# Antibody contacts on a helical face of Digenea acylphosphatase

The target was an acylphosphatase from Digenea, with the sequence: MSRLRKCDFEVFGRVQGVFFRKYASEYARKLDLVGWIKNTENNTVCGTFEGNEESVNLFKKWLTTTGSPKSRIDRCEFSSEKSIAERNFEGFVIRR

The starting binder was an antibody Fv, comprising heavy and light variable domains: VH: EVKLHQSGAELVNPGASVKISCKAPGYFFSSYYIEWVKQRPGHGLEWIGEINTYKGKTNYNEKFKDKATFTADTSSNTAYMQLSSLTSDDSAVYYCAKLVYIYWGQGTTVTVSS VL: DIELTQSPSSMYASLGERVTITCKASQDNVILFNWFQQKPGKSPKTLIYHINLLQDGVPSRFSGSGSGQDYSLIISSLEFEDMGIYYCLQRGVSFSTFGGGTKLELK

Folding the sequences together gives this model.
Amino acid sequence: MSRLRKCDFEVFGRVQGVFFRKYASEYARKLDLVGWIKNTENNTVCGTFEGNEESVNLFKKWLTTTGSPKSRIDRCEFSSEKSIAERNFEGFVIRR
Amino acid sequence: EVKLHQSGAELVNPGASVKISCKAPGYFFSSYYIEWVKQRPGHGLEWIGEINTYKGKTNYNEKFKDKATFTADTSSNTAYMQLSSLTSDDSAVYYCAKLVYIYWGQGTTVTVSS
Amino acid sequence: DIELTQSPSSMYASLGERVTITCKASQDNVILFNWFQQKPGKSPKTLIYHINLLQDGVPSRFSGSGSGQDYSLIISSLEFEDMGIYYCLQRGVSFSTFGGGTKLELK
Repeated sequence: MSRLRKCDFEVFGRVQGVFFRKYASEYARKLDLVGWIKNTENNTVCGTFEGNEESVNLFKKWLTTTGSPKSRIDRCEFSSEKSIAERNFEGFVIRR
Repeated sequence: EVKLHQSGAELVNPGASVKISCKAPGYFFSSYYIEWVKQRPGHGLEWIGEINTYKGKTNYNEKFKDKATFTADTSSNTAYMQLSSLTSDDSAVYYCAKLVYIYWGQGTTVTVSS
Repeated sequence: DIELTQSPSSMYASLGERVTITCKASQDNVILFNWFQQKPGKSPKTLIYHINLLQDGVPSRFSGSGSGQDYSLIISSLEFEDMGIYYCLQRGVSFSTFGGGTKLELK
């Protein structure tokens, strides 16, 4: 089977009110990533994603450099990065 | 290293069917959509549709809905596209691609004899 | 459906010239945008993904830009090996669309 990775993230910048979660979730699903994404009270976007290592790396680059069309990404922090034996979510969902 | 291997060229009669294969390593096959693309001389690249090889879900371009059928076999790490009721308009090079078009197969030429 | 209008359909350019190829999407809901190069008899090769990221092994003279509906591929200084056909691609939620292609020939 594929090498599976897990990664937590937080994106800083103009990332709320710009459809960021919509575009991110659509791309994550296309990459067969599972996990979740939400807006925070600190005007950031955070979440977690799991999947094949190549998909994880592509999503990390998207979160760091691309974002939704009207977003401005100032930085993205990744944490809790590790290999996993299996996916721990059923799909990729927007929370709250 | 080659990520996607497609079956060889096909010469077929009008009205027949053809089945094109696209094989990938198992670590690569079951995690991603496979996209299918048509290229006729002078007509550029045209999206046929996609299959999720993990969930089996398919999504077809409406133009090809009655022409193409996607299947996948995880035991052989192979995706298939069947083209039915072939006409001269189906003569083309057909590609498979993965990871949102970052990896492409080498192409399969289908020629429908007149 | 999202259409991509790629311009020009063909062009001649001199070695060392700056080359710009454009694609205009009919709607501004593009999720992903990529650029490919295709040589005669070969499959497409990805040059740029995520609008402006270079694929590994692609020379730095290639760059991509754009947002919304307007996207560009730029070759800062044309080299002989850059001859071929260039395609843009957009991906929406459920549909992929290719531009019509640009044939780039030496002047």

The site was largely helical. Target Y23, E26, Y27 and K30 lay in one helical stretch and E54, L58, K61, W62 and T65 in another, with S2, D32 and N52 outside the helices. In the starting model, heavy E50 formed a salt bridge with target K30, while light H50 hydrogen-bonded to target Y27 and rested against L58 and W62.

Every structure and outcome described here was computed, and none was measured. Residues are numbered sequentially along each chain, without an antibody numbering scheme. Each mutant was built on and compared with the parent, meaning the best design up to that point.

## The CDR-L1 loop

Light D28A replaced an aspartate that only grazed target Y23 and P69. The edit was predicted to be strongly destabilizing for binding. The mutant could not be placed reliably on the target, and such faint original contacts do not explain so large an effect.

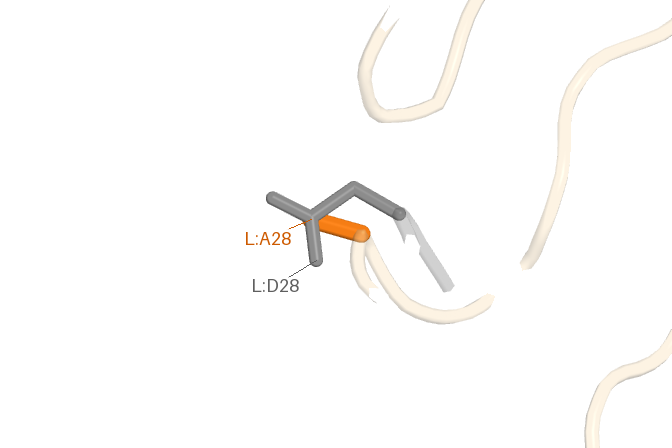
Light D28A, with no target residue near enough to draw; in the close-ups, the old side chain is gray, the new one orange and target residues blue. The close-ups each come from a single predicted structure, whose polar contacts are dashed; the text goes by what most predictions agree on, which may be fewer bonds.

Light L32Y put an aromatic ring in place of a leucine that lay against target Y27. In the prediction, this mutant bound far less strongly than the parent. Its pose was uncertain, but the longer, more rigid tyrosine may not have fitted the space beside the target ring.

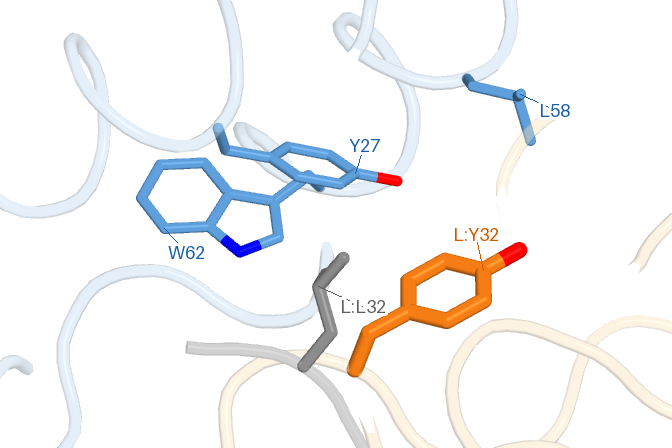
Light L32Y with target Y27, L58 and W62.

## CDR-H1 and contacts along the E54–T65 helix

Heavy S31L + light L53G enlarged a serine touching target N52 and removed a side chain lying across target K61 and T65. The pair was predicted to underperform the parent by a wide margin. No dependable pose emerged. Crowding at the first position or lost contact at the second could have been responsible.

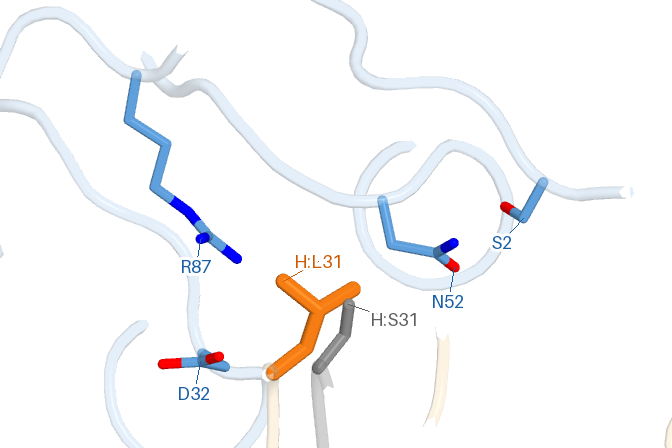
Heavy S31L with target S2, D32, N52 and R87.

Heavy Y32V + heavy Y103G removed two tyrosines. Heavy Y32 had lain against target N52, hydrogen-bonded to it and bonded through its backbone to target D32, whereas heavy Y103 only brushed target E54. The computed effect on binding was severely destabilizing. The complex was left ill-defined, and the cost could not be assigned to either ring.

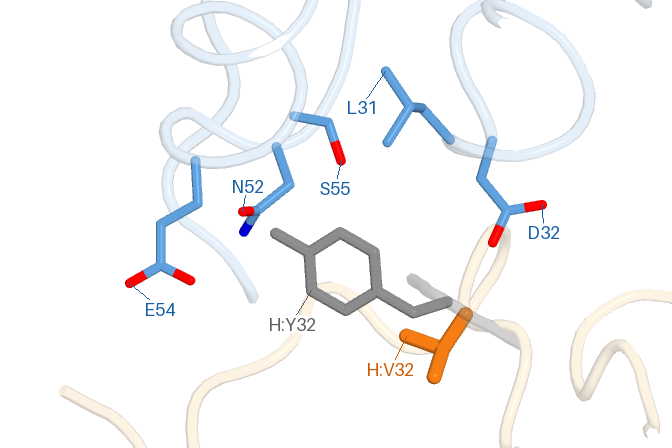
Heavy Y32V, laid onto the parent's pose, with target L31, D32, N52, E54 and S55.

Heavy S31T added just a methyl group to the serine beside target N52. This mutant was expected to bind less strongly than the parent. It too lacked a reliable pose. Since threonine keeps the hydroxyl, the result suggested little room for extra bulk, consistent with the earlier mutant carrying leucine here.

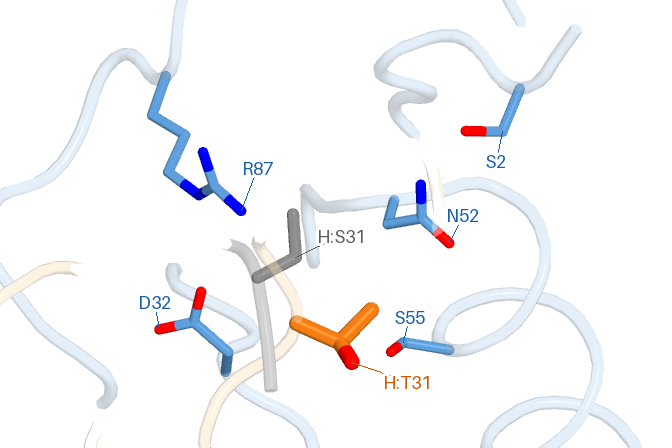
Heavy S31T with target S2, D32, N52, S55 and R87.

Heavy F28T + light Y49K changed a phenylalanine in marginal contact with target E54 and a framework tyrosine that touched target L58 and K61, hydrogen-bonding to the latter. The mutant fell far below the parent in the prediction. Its placement was unresolved. A lysine facing target K61 might be repelled, although neither edit was tested alone.

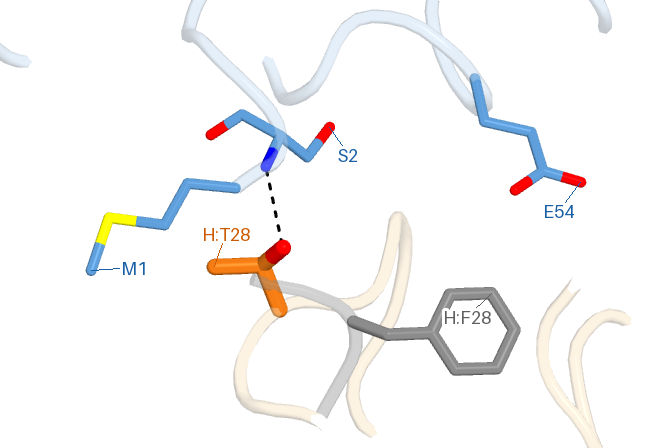
Heavy F28T with target M1, S2 and E54.

Heavy L99G removed a CDR-H3 side chain that rested on target E54 and L58. The edit was modelled as destabilizing for binding. No trustworthy pose was obtained, but glycine would be expected to uncover the hydrophobic L58 and loosen the loop.

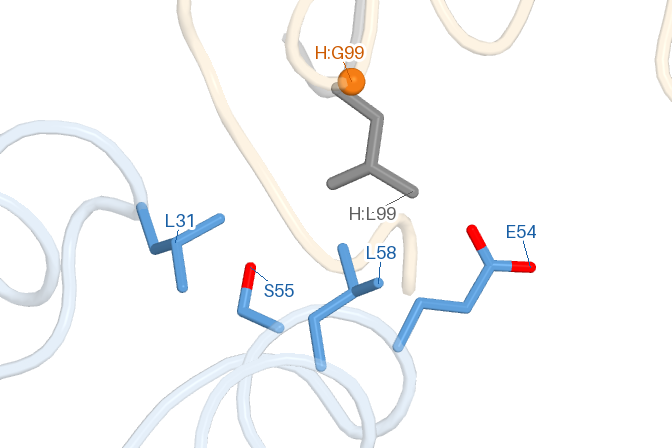
Heavy L99G, laid onto the parent's pose, with target L31, E54, S55 and L58.

## Light-chain loops and heavy-chain tyrosines

Light L53D introduced an acid in place of the CDR-L2 leucine spanning target K61 and T65. The mutant was predicted to bind more strongly than the parent, and the edit was carried forward. Aspartate kept both contacts and hydrogen-bonded to T65. Light H50 also came against target K61, while light Y49 lost its hydrogen bond to that residue. A shorter side chain may have let the loop settle more closely, so the gain need not have come from the new bond or charge.

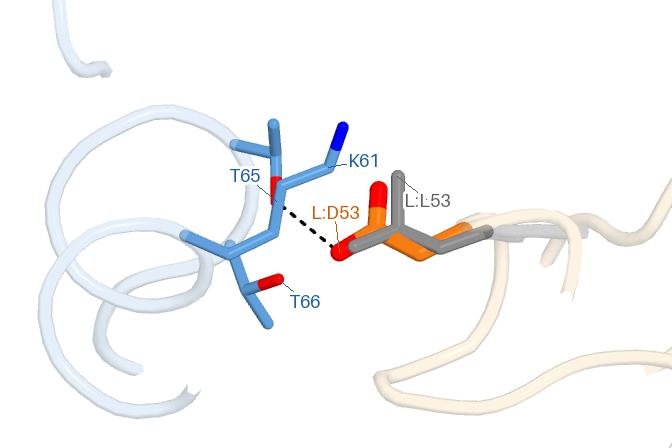
Light L53D with target K61, T65 and T66.

Heavy Y32N + heavy Y103L replaced tyrosines that, in the new parent, hydrogen-bonded to target N52 and E54, respectively. The pair greatly underperformed the parent in the calculation. The asparagine bonded instead to the backbone of target K30, the leucine made no lasting contact, and heavy Y27 lost a backbone hydrogen bond to target N52. At least one tyrosine probably helped hold the heavy chain against this edge of the site.

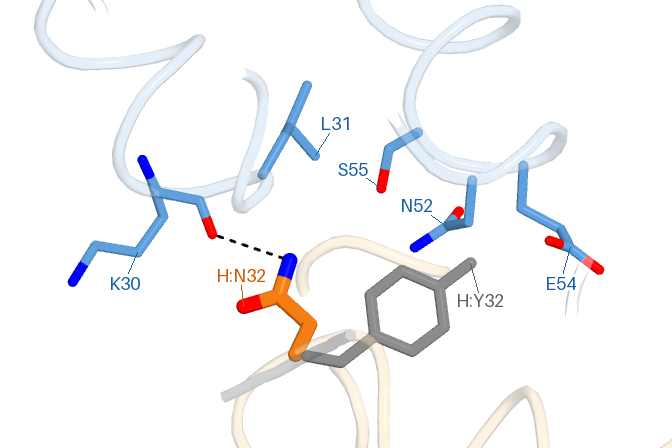
Heavy Y32N with target K30, L31, N52, E54 and S55.

Light V93Q lengthened a CDR-L3 residue that touched target E26. The predicted effect on binding was destabilizing. Glutamine kept the contact but gained no hydrogen bond, so the contacts offered no clear explanation; its greater flexibility may have been a cost.

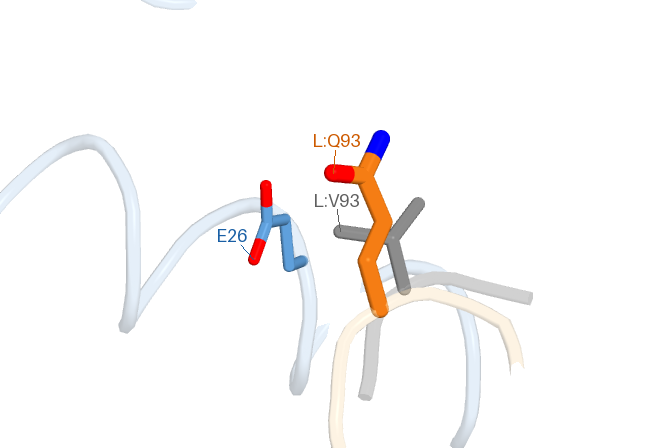
Light V93Q with target E26.

Light N52H replaced an asparagine that scarcely reached target T65 and T66. In the model, this mutant bound more strongly than the parent, and it became the new parent. Histidine lay against both threonines and hydrogen-bonded to the backbone of T65. Its larger polar ring appeared to bridge a gap that asparagine had left open.

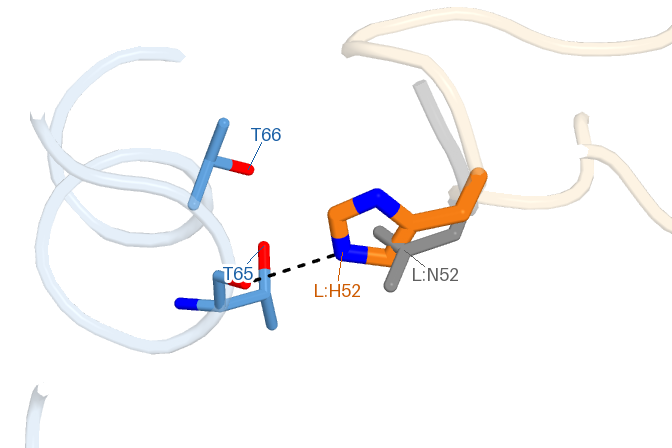
Light N52H with target T65 and T66.

## Side chains facing target Y27, E54 and L58

Heavy F28L + light L32I altered two hydrophobic residues, which by then rested on target E54 and Y27, respectively. The mutant was predicted to outperform the parent by a large margin, and both edits were kept. Each new side chain retained its partner. In addition, the backbones of heavy G26 and S30 hydrogen-bonded to target S2, and heavy Y27 came against target E54. The smaller leucine may have let CDR-H1 sit closer, but the share owed to the isoleucine could not be separated.

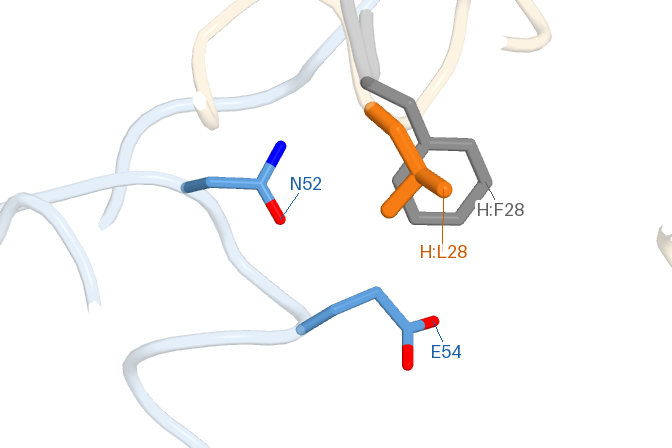
Heavy F28L with target N52 and E54.

Heavy I102V shortened a CDR-H3 residue in contact with target L58. The edit was computed to be roughly neutral for binding and was not kept. Valine still reached L58, suggesting that the extra carbon of isoleucine contributed little.

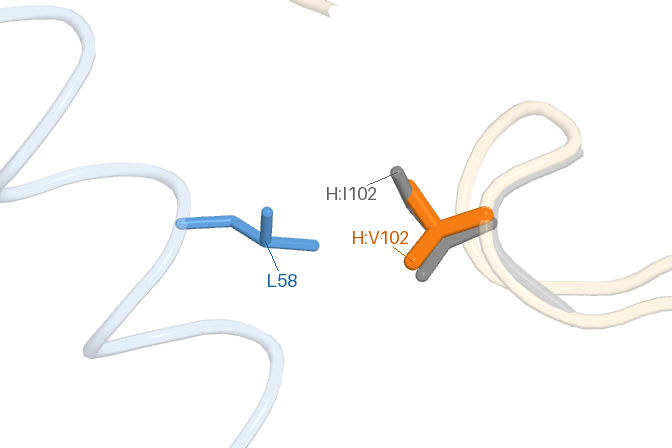
Heavy I102V with target L58.

Heavy Y27R placed a positive charge where tyrosine lay against target E54 and bonded through its backbone to target N52. This mutant was expected to bind about as strongly as the parent, which was retained. Arginine preserved the backbone bond and formed a salt bridge with E54, which heavy Y103 also came to lie against. However, heavy S31 lost contact with target N52, and heavy L99 with target E54. These losses may have offset the salt bridge.

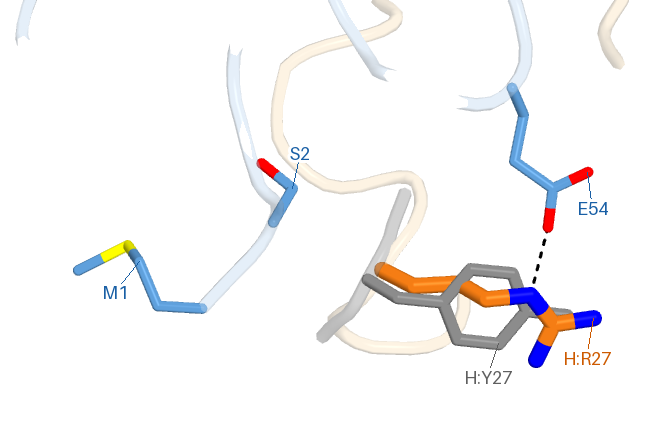
Heavy Y27R with target M1, S2 and E54.

## CDR-L2 and the aromatic pair in CDR-H1

Light D53V removed the acid that touched target K61 and T65 and hydrogen-bonded to T65. The mutant approximately matched the parent in the prediction, and aspartate stayed. Valine touched both residues without the hydrogen bond, and light H50 lost its contact with target K61. Neither interaction therefore seemed essential in this parent; compact size may have mattered more than charge.

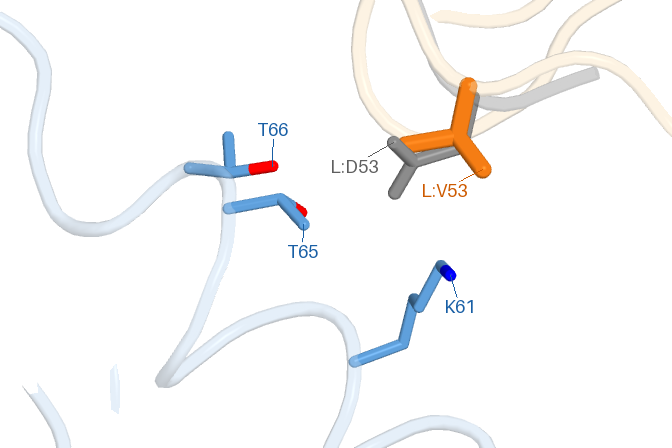
Light D53V with target K61, T65 and T66.

Heavy Y33I + light H52S replaced two rings. The tyrosine had touched target K30 and bonded through its backbone to target D32, while the histidine had engaged target T65 and T66. Together the edits were predicted to be about neutral for binding, and neither was adopted. Serine had no persistent target contact. Isoleucine kept the tyrosine's interactions and also lay against target D32, and the backbone of light V93 gained a hydrogen bond to target K30. These gains may have compensated for the missing histidine.

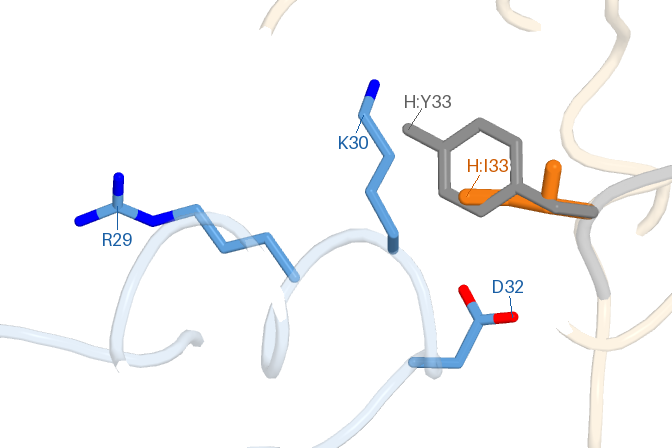
Heavy Y33I with target R29, K30 and D32.

Heavy Y32N + light D53W changed the tyrosine, which now lay against target D32 and hydrogen-bonded to D32 and R87, and the aspartate beside target K61 and T65. The mutant was predicted to bind far less strongly than the parent and was set aside. Tryptophan preserved the aspartate's contacts, including a hydrogen bond to T65, and light I31 and Y49 gained bonds to target W62 and K61, respectively. The asparagine, however, touched only target L31. Heavy G26 lost its bond to target S2, and heavy Y27 and L28 left target E54. This pattern pointed toward the loss of heavy Y32, although the tryptophan's bulk could also have shifted the antibody.

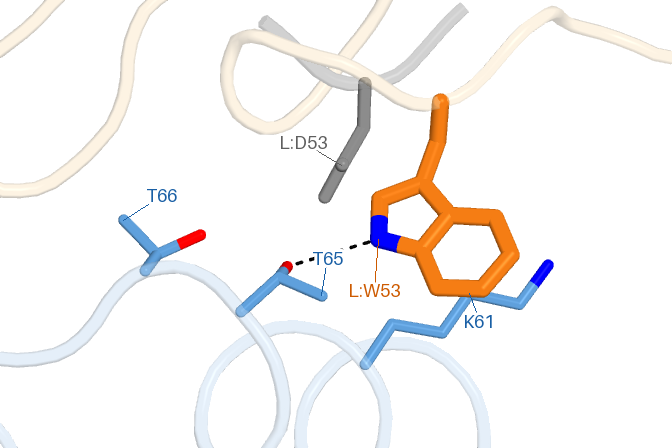
Light D53W with target K61, T65 and T66.

## The resulting interface

The best design carried heavy F28L + light L32I + light N52H + light L53D. It was predicted to bind far better than the starting antibody, with a confidently modelled interface.

Its sequence was: VH: EVKLHQSGAELVNPGASVKISCKAPGYLFSSYYIEWVKQRPGHGLEWIGEINTYKGKTNYNEKFKDKATFTADTSSNTAYMQLSSLTSDDSAVYYCAKLVYIYWGQGTTVTVSS VL: DIELTQSPSSMYASLGERVTITCKASQDNVIIFNWFQQKPGKSPKTLIYHIHDLQDGVPSRFSGSGSGQDYSLIISSLEFEDMGIYYCLQRGVSFSTFGGGTKLELK

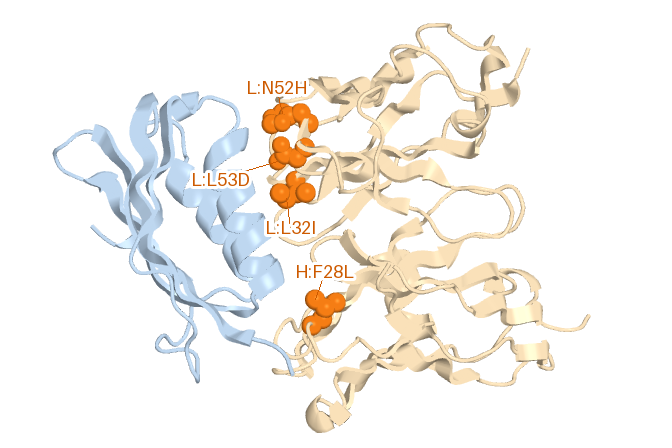
The whole final complex, with the target pale blue, the binder pale orange and side chains that differ from the start shown as orange spheres.

On the helical face, the predictions favored aliphatic side chains against target Y27 and L58: isoleucine at light 32, leucine at heavy 99, and isoleucine or valine at heavy 102. Light H50 reached both target residues, and heavy E35 and E50 formed salt bridges with target K30, although these positions were never varied. Near target K61, T65 and T66, the models preferred a compact residue at light 53, either aspartate or valine, and histidine over asparagine at light 52.

Around target S2, D32, N52 and E54, the predictions favored a closely seated CDR-H1 with serine at heavy 31, tyrosine at heavy 32 and leucine at heavy 28, while heavy 27 accepted tyrosine or arginine. Every mutant lacking heavy Y32 fared far worse, though each carried a second edit, and heavy L28 was likewise tested only in a pair. The predictions argued against tyrosine at light 32, added bulk at heavy 31, glycine at heavy 99, glutamine at light 93 and alanine in place of light D28, despite that aspartate's slight contact with the target.